# Mutating a nanobody against a DUF493 protein

The target, a DUF493 domain-containing protein from Cytophagales: MKEKFNEAAFKERLEAQTSFPTLYPFKFIVPKKSLAELKALFPNRQLVFKDSSKGNYTSVSFQLMVPNSERILEVYRKAATVEGLIAL

The starting nanobody: QVQLQESGGGLVQAGGSLRLSCAASGSISSFNIAGWYRQAPGKEREFVAGITGGGSTNYADSVKGRFTISRDNAKNTVYLQMNSLKPEDTAVYYCAVGNVIFFPRGAFLEDLFKYWGQGTQVTVSS

This is the structural model for those sequences.
């Protein structure tokens, strides 16, 4: 059974622990075949890549100054459209 | 900072059972994935079992029906019940925990886990 992302619970925890604006670290892991799709969503960002030890996945990281929690959720919603993406 | 300590390993005859425990120094409820991996001499470390905070599990084909992963948040512990053990199960077993915001089912990649235990030896004699 697939674990469902609870945005409301995540937003509540984030707002309780974070003062805004903040520099938020995003980290994603994607299958290599999905990397181009992810890059296309964030074309003007300094993405940092690291291949997995087994070579089938790539870790993608960047930081973004965000004014509020909703901006963070927007990035996660956008990233979630990428096939096979894992958000950390 | 979280430290993980495995226990329950040892020597057992084929067909026997062992229960591995993985005690966390911090609250395990703050981590929404946990897993067990194993590494036999001369082989790459391989996935054994994973469990989410919601209780969903996944197993390597080689252990399905014989091994059961569970977690007890009140005791800050992850377990691996190993039944019907075979010599091929001989390995060092590592527990790991991490946080993911979302992930596709069955994707318990090593890269998802932030904290790893030191490992416990399981030896299954014929």

The site combined the target's N-terminal segment, a nonpolar patch (Phe5, Phe10, Tyr76, Ala80), its C-terminal tail (Leu85 to Leu88) and the strand residues Ile29 and Tyr57. The nanobody reached it mainly through CDR3, where Ile101 and Phe102 formed backbone hydrogen bonds with target Ala87. Residues are numbered sequentially along each chain, not by an antibody scheme.

All structures and binding outcomes here were computed, not measured. Each variant was built on the best design so far, called the reference, and compared with it.

Variant 1. G54L+F103P changed the nanobody's Gly54 in CDR2, which grazed target Glu3, and Phe103 in CDR3, which rested on target Ile86. The pair was predicted to bind worse. No reliable complex emerged, but proline removes an aromatic ring and constrains the backbone, which may have disturbed the loop.

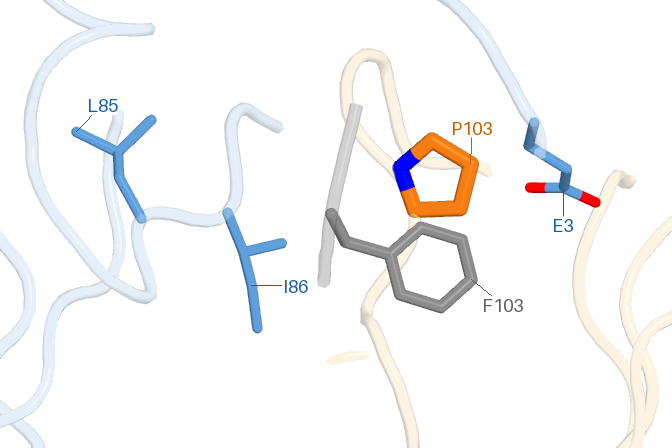
F103P with target Glu3, Leu85 and Ile86; close-ups show the old side chain in gray, the new one in orange and target residues in blue. The close-ups each come from a single predicted structure, whose polar contacts are dashed; the text counts only contacts that most of the models share.

Variant 2. V100I+D111E lengthened two CDR3 side chains. Val100 lay against target Ile86 and Leu88, while Asp111 only brushed Ile29, Ser52, Ser53 and Leu88. Computed binding went down. The nanobody's placement was uncertain, so neither mutation could be singled out.

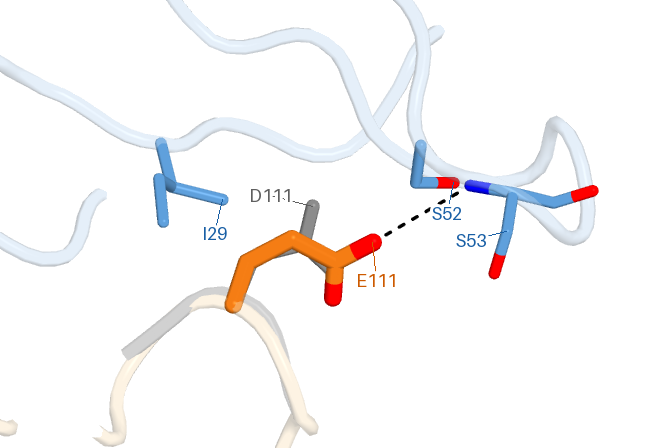
D111E beside target Ile29, Ser52 and Ser53.

Variant 3. I101K+D111T paired another change at the lightly engaged Asp111 with one at Ile101, which nestled among target Phe5, Phe10, Tyr76, Ala87 and Leu88. Computed binding fell sharply, and no dependable pose remained. Burying a charged lysine among nonpolar groups is a plausible cause.

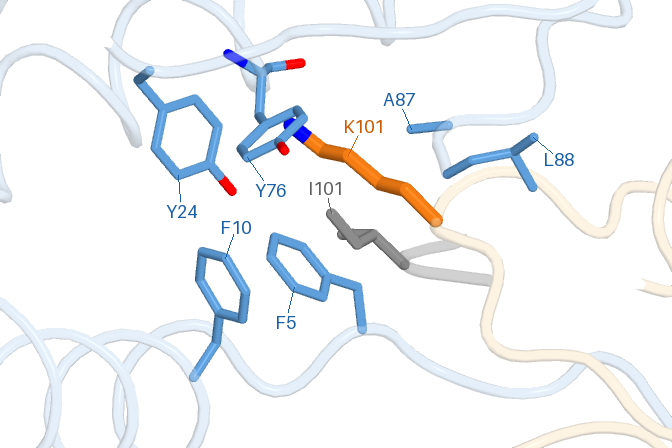
I101K, overlaid on the reference's pose, with target Phe5, Phe10, Tyr76 and Leu88.

Variant 4. I101W+D111H put rings at the same two positions, one in the nonpolar pocket and one skimming the target. This variant was predicted to bind far worse. Its pose was unresolved, though tryptophan may simply have been too large for the space isoleucine filled.

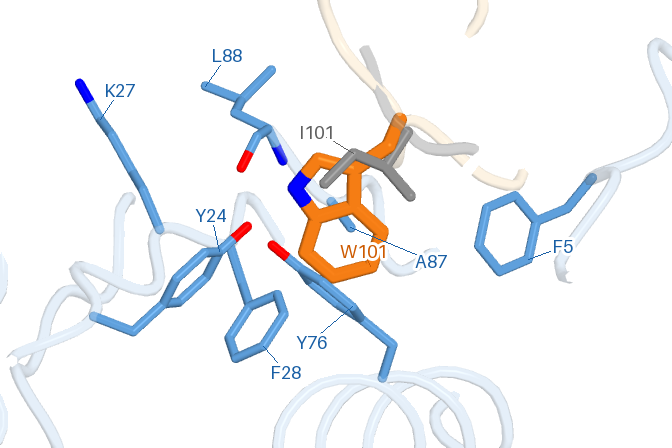
I101W, overlaid on the reference's pose, with target Phe5, Tyr24, Tyr76 and Leu88.

Variant 5. G54H+I101L added a side chain near target Glu3 and swapped the pocket's isoleucine for its isomer. Computed binding declined, again without a trustworthy complex. Leucine is similarly nonpolar but branches farther from the backbone, so shape may have mattered, or the fault may have lain with losing Gly54.

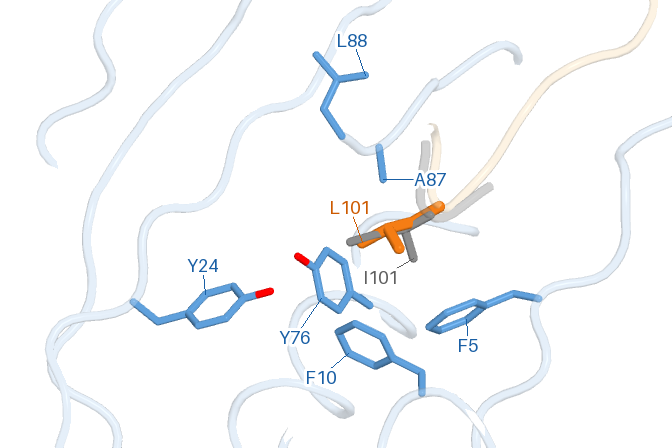
I101L among target Phe5, Phe10, Tyr76 and Leu88.

Variant 6. I33L+L109N altered Ile33 in CDR1, which had no lasting target contact, and Leu109 in CDR3, which leaned on target Tyr57. The result was predicted to bind much worse. Its position on the target was unclear, but a small, polar asparagine would probably cover the tyrosine ring poorly.

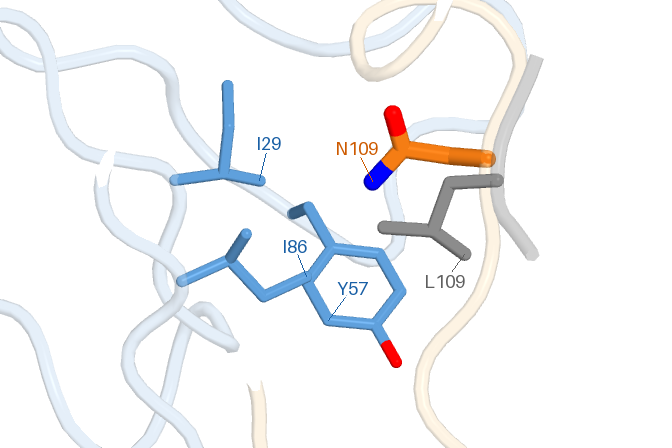
L109N near target Ile29, Tyr57 and Ile86.

Variant 7. D111K alone reversed the charge of the aspartate skimming target Ile29, Ser52, Ser53 and Leu88. Computed binding stayed about the same, and the reference was retained. Lys111 settled against Ile29. In this loop, the charge at 111 apparently mattered little.

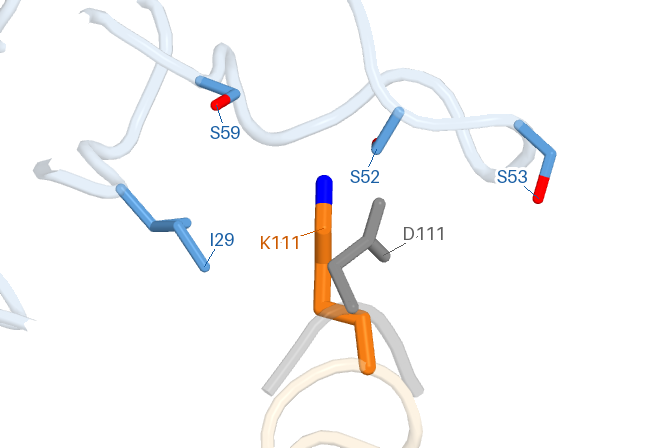
D111K with target Ile29, Ser52, Ser53 and Ser59.

Variant 8. E110S+L112Y replaced two CDR3 residues: Glu110, in faint contact with target Lys54, and Leu112, which sat on target Ile86. Computed binding dropped steeply. With no reliable pose to inspect, crowding by the tyrosine and loss of an acid near Lys54 were both possible explanations.

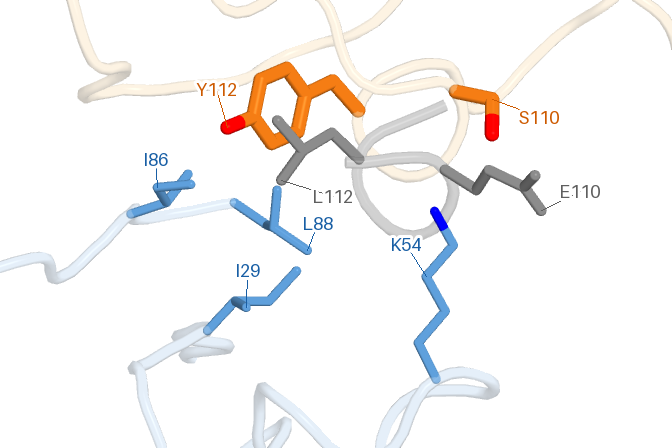
L112Y and E110S with target Ile29, Lys54, Ile86 and Leu88.

Variant 9. L109Y substituted an aromatic ring for the leucine resting on target Tyr57. It was predicted to bind better and became the reference. Tyr109 kept that contact and also reached target Ile29 and Ile86, while the nanobody's Pro104 picked up target Leu85. The broader side chain probably helped by bridging the target's strands and tail.

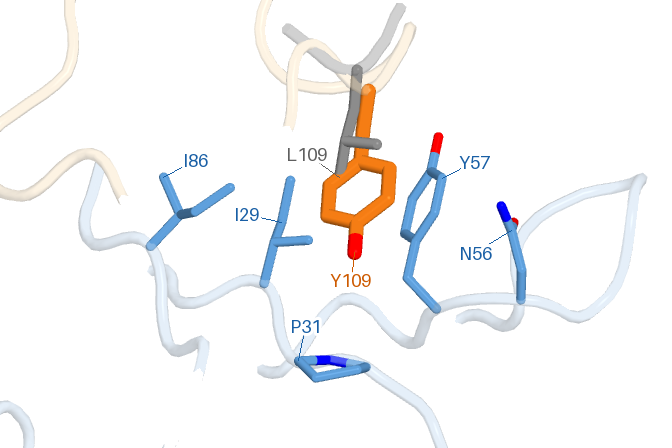
L109Y with target Ile29, Pro31, Tyr57 and Ile86.

Variant 10. I101V+R105E trimmed the pocket isoleucine by one carbon and reversed the charge of CDR3's Arg105, which lay against target Met1. Computed binding went up, and both mutations were carried forward. Val101 kept all five pocket partners and the backbone bond to Ala87, while Glu105 touched target Gly84. The nanobody's Asp111 now hydrogen-bonded to target Tyr57. Neither mutation could be credited alone, but the pocket evidently accepted valine, which shares isoleucine's branching next to the backbone.

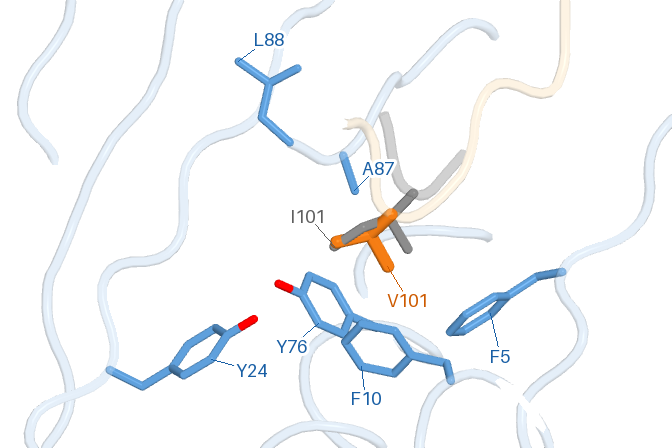
I101V among target Phe5, Phe10, Tyr76, Ala87 and Leu88.

Variant 11. D111S+L112P changed Asp111, which held target Tyr57 through packing and two hydrogen bonds, and Leu112, which now spanned target Ile29 and Ile86. The pair was predicted to bind far worse. Ser111 made no steady contact, and Pro112 kept only Ile86. The nanobody's Tyr109 also lost Ile29 and Tyr57. The loop seems to have rearranged, with new contacts from its Ala107 and Glu110 failing to compensate.

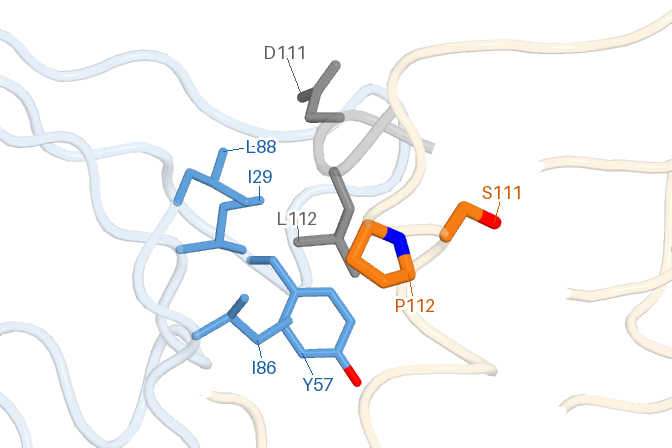
L112P and D111S with target Ile29, Tyr57, Ile86 and Leu88.

Variant 12. D111E, this time alone, added one methylene to the aspartate bonded to target Tyr57. Computed binding went down. Glu111 lost both hydrogen bonds and merely grazed Ile29, Ser52 and Tyr57, although the nanobody's Glu105 gained a bond to the backbone of target Met1. Charge was unchanged, so length probably mattered once this position had engaged Tyr57, which it had not in the reference for variant 7.

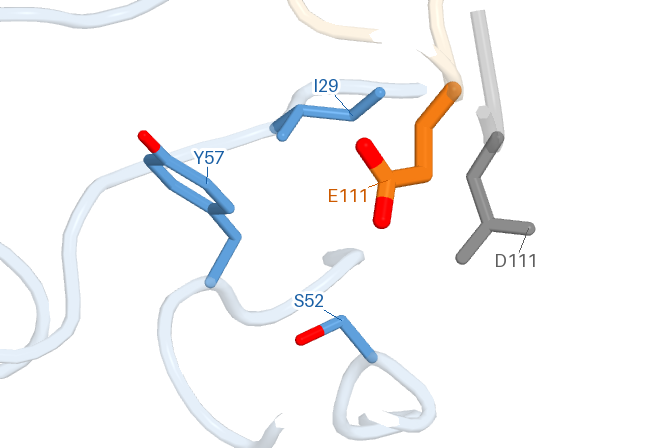
D111E beside target Ile29, Ser52 and Tyr57.

Variant 13. F102M+L112I replaced Phe102, which touched target Phe5, Tyr76, Ala80, Leu85 and Ala87, and Leu112, which covered Ile29 and Ile86. This combination was predicted to bind better and took over as the reference. Met102 gave up Leu85 but kept the rest, including the backbone bond. Ile112 added target Leu88, while the nanobody's Val100 lost Ile86. Flexible methionine or the wider coverage of isoleucine could each have improved the fit.

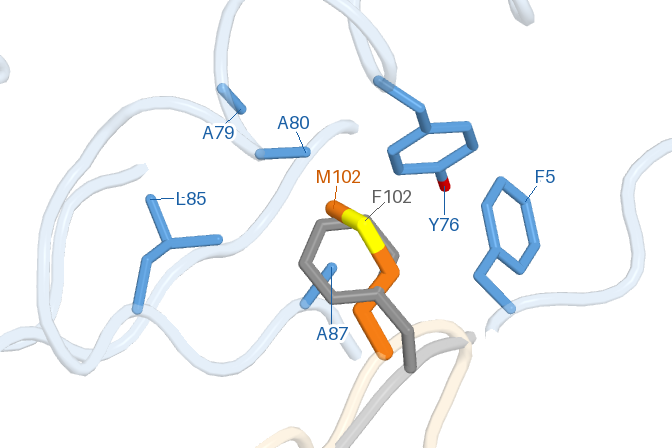
F102M with target Phe5, Tyr76, Ala80, Leu85 and Ala87.

Variant 14. F103Y added a hydroxyl to the ring lying on target Ile86. Computed binding decreased. Tyr103 still touched Ile86, and the nanobody's Met102 and Pro104 gained target Ala79 and Ile86, respectively, so the contacts did not explain the loss.

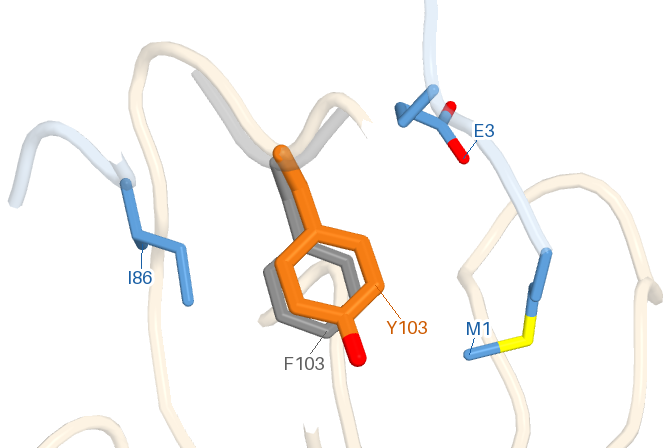
F103Y near target Met1, Glu3 and Ile86.

Variant 15. S56W+M102W placed tryptophans at CDR2's Ser56, which brushed target Met1 and Glu3, and at Met102, which touched Phe5, Tyr76, Ala80 and Ala87. The variant was predicted to bind much worse. Trp56 found no steady partner. Trp102 kept the backbone bond and reached Leu85 but lost Tyr76, suggesting that it sat less well in the patch than methionine or phenylalanine.

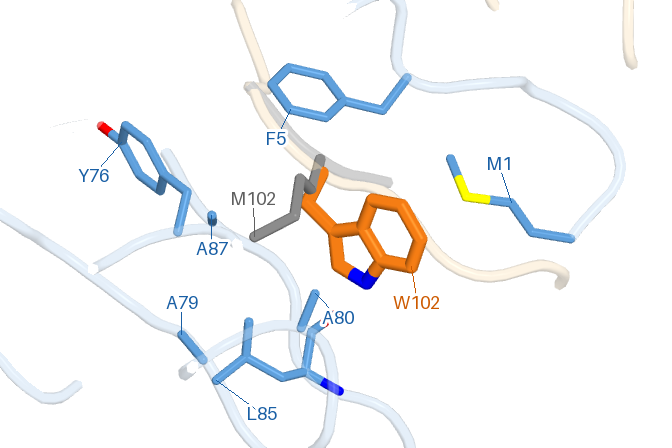
M102W with target Phe5, Tyr76, Ala80, Leu85 and Ala87.

Variant 16. G54R+Y109F altered Gly54, whose backbone now hydrogen-bonded to target Glu3, and removed the hydroxyl from Tyr109, which bridged Ile29, Tyr57 and Ile86. Computed binding plunged. Arg54 formed a salt bridge with Glu3, but Phe109 lost Ile29, and the nanobody's Asp111 lost its backbone bond to Tyr57. The hydroxyl may have helped seat the loop, or position 54 may have needed glycine's backbone freedom.

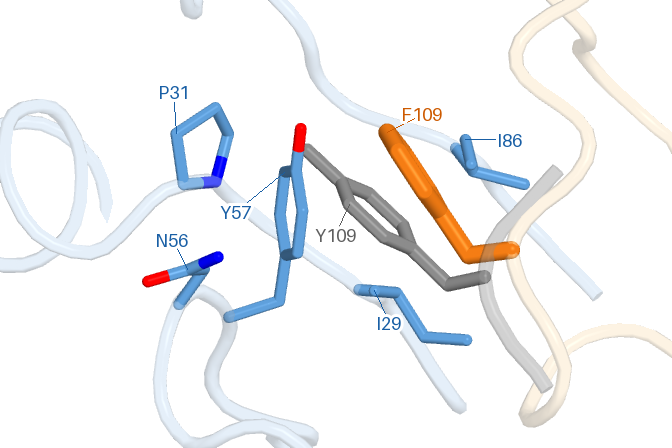
Y109F with target Ile29, Pro31, Tyr57 and Ile86.

Variant 17. P104S+E110Y changed two peripheral CDR3 residues: Pro104 skimmed target Lys2 and Leu85, and Glu110 skimmed Tyr57. The pair was predicted to bind worse. Ser104 touched target Gly84, Tyr110 still only grazed Tyr57, and the nanobody's Val100 regained Ile86 and Leu88. These contacts gave no clear reason, though proline may have been holding the loop in shape.

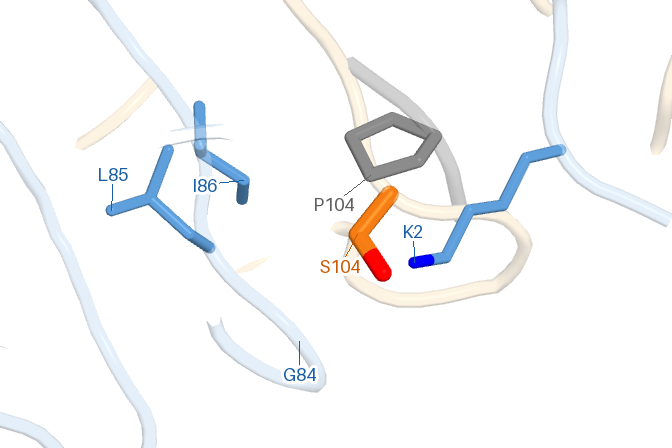
P104S with target Lys2, Gly84, Leu85 and Ile86.

The best design was variant 13, carrying I101V+F102M+R105E+L109Y+L112I. It was predicted to bind far better than the start, with a confidently modelled interface.

Its sequence: QVQLQESGGGLVQAGGSLRLSCAASGSISSFNIAGWYRQAPGKEREFVAGITGGGSTNYADSVKGRFTISRDNAKNTVYLQMNSLKPEDTAVYYCAVGNVVMFPEGAFYEDIFKYWGQGTQVTVSS

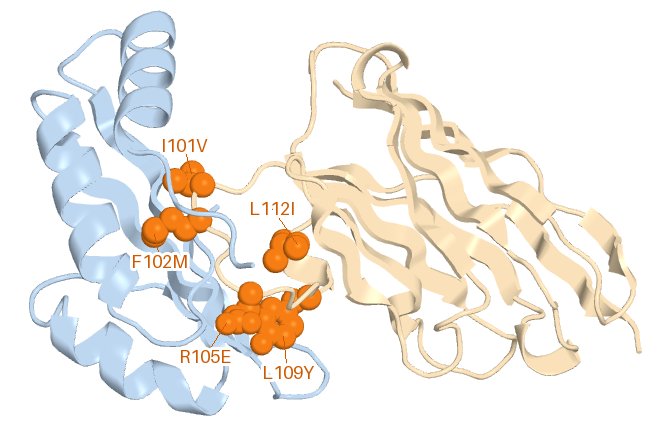
The final complex, with the target in pale blue, the nanobody in pale orange and the side chains that differ from the start as orange spheres.

For this target, the predictions favored a CDR3 that hydrogen-bonded to Ala87 through the backbone at nanobody positions 101 and 102 while filling the nonpolar patch around Phe5 and Tyr76. Position 101 suited valine or isoleucine, and 102 methionine or phenylalanine, with phenylalanine at 103 covering target Ile86.

They also favored a second grip around target Ile29, Tyr57 and Ile86. There, tyrosine at 109 gave the only gain traced to a single mutation, aspartate at 111 had the length to bond with Tyr57, and isoleucine at 112 extended the contact to Leu88. In CDR2, Thr52 and Gly54 held target Glu3.

The clearest changes to avoid, each tested alone, were tyrosine at 103 and glutamate at 111. Evidence from paired mutations also argued against lysine, leucine or tryptophan at 101, tryptophan at 102, asparagine or phenylalanine at 109, proline at 103, proline or tyrosine at 112, and replacing Gly54. Throughout, the predictions favored side chains matched to the target's shape, and extra bulk or a new salt bridge was no guarantee of better computed binding.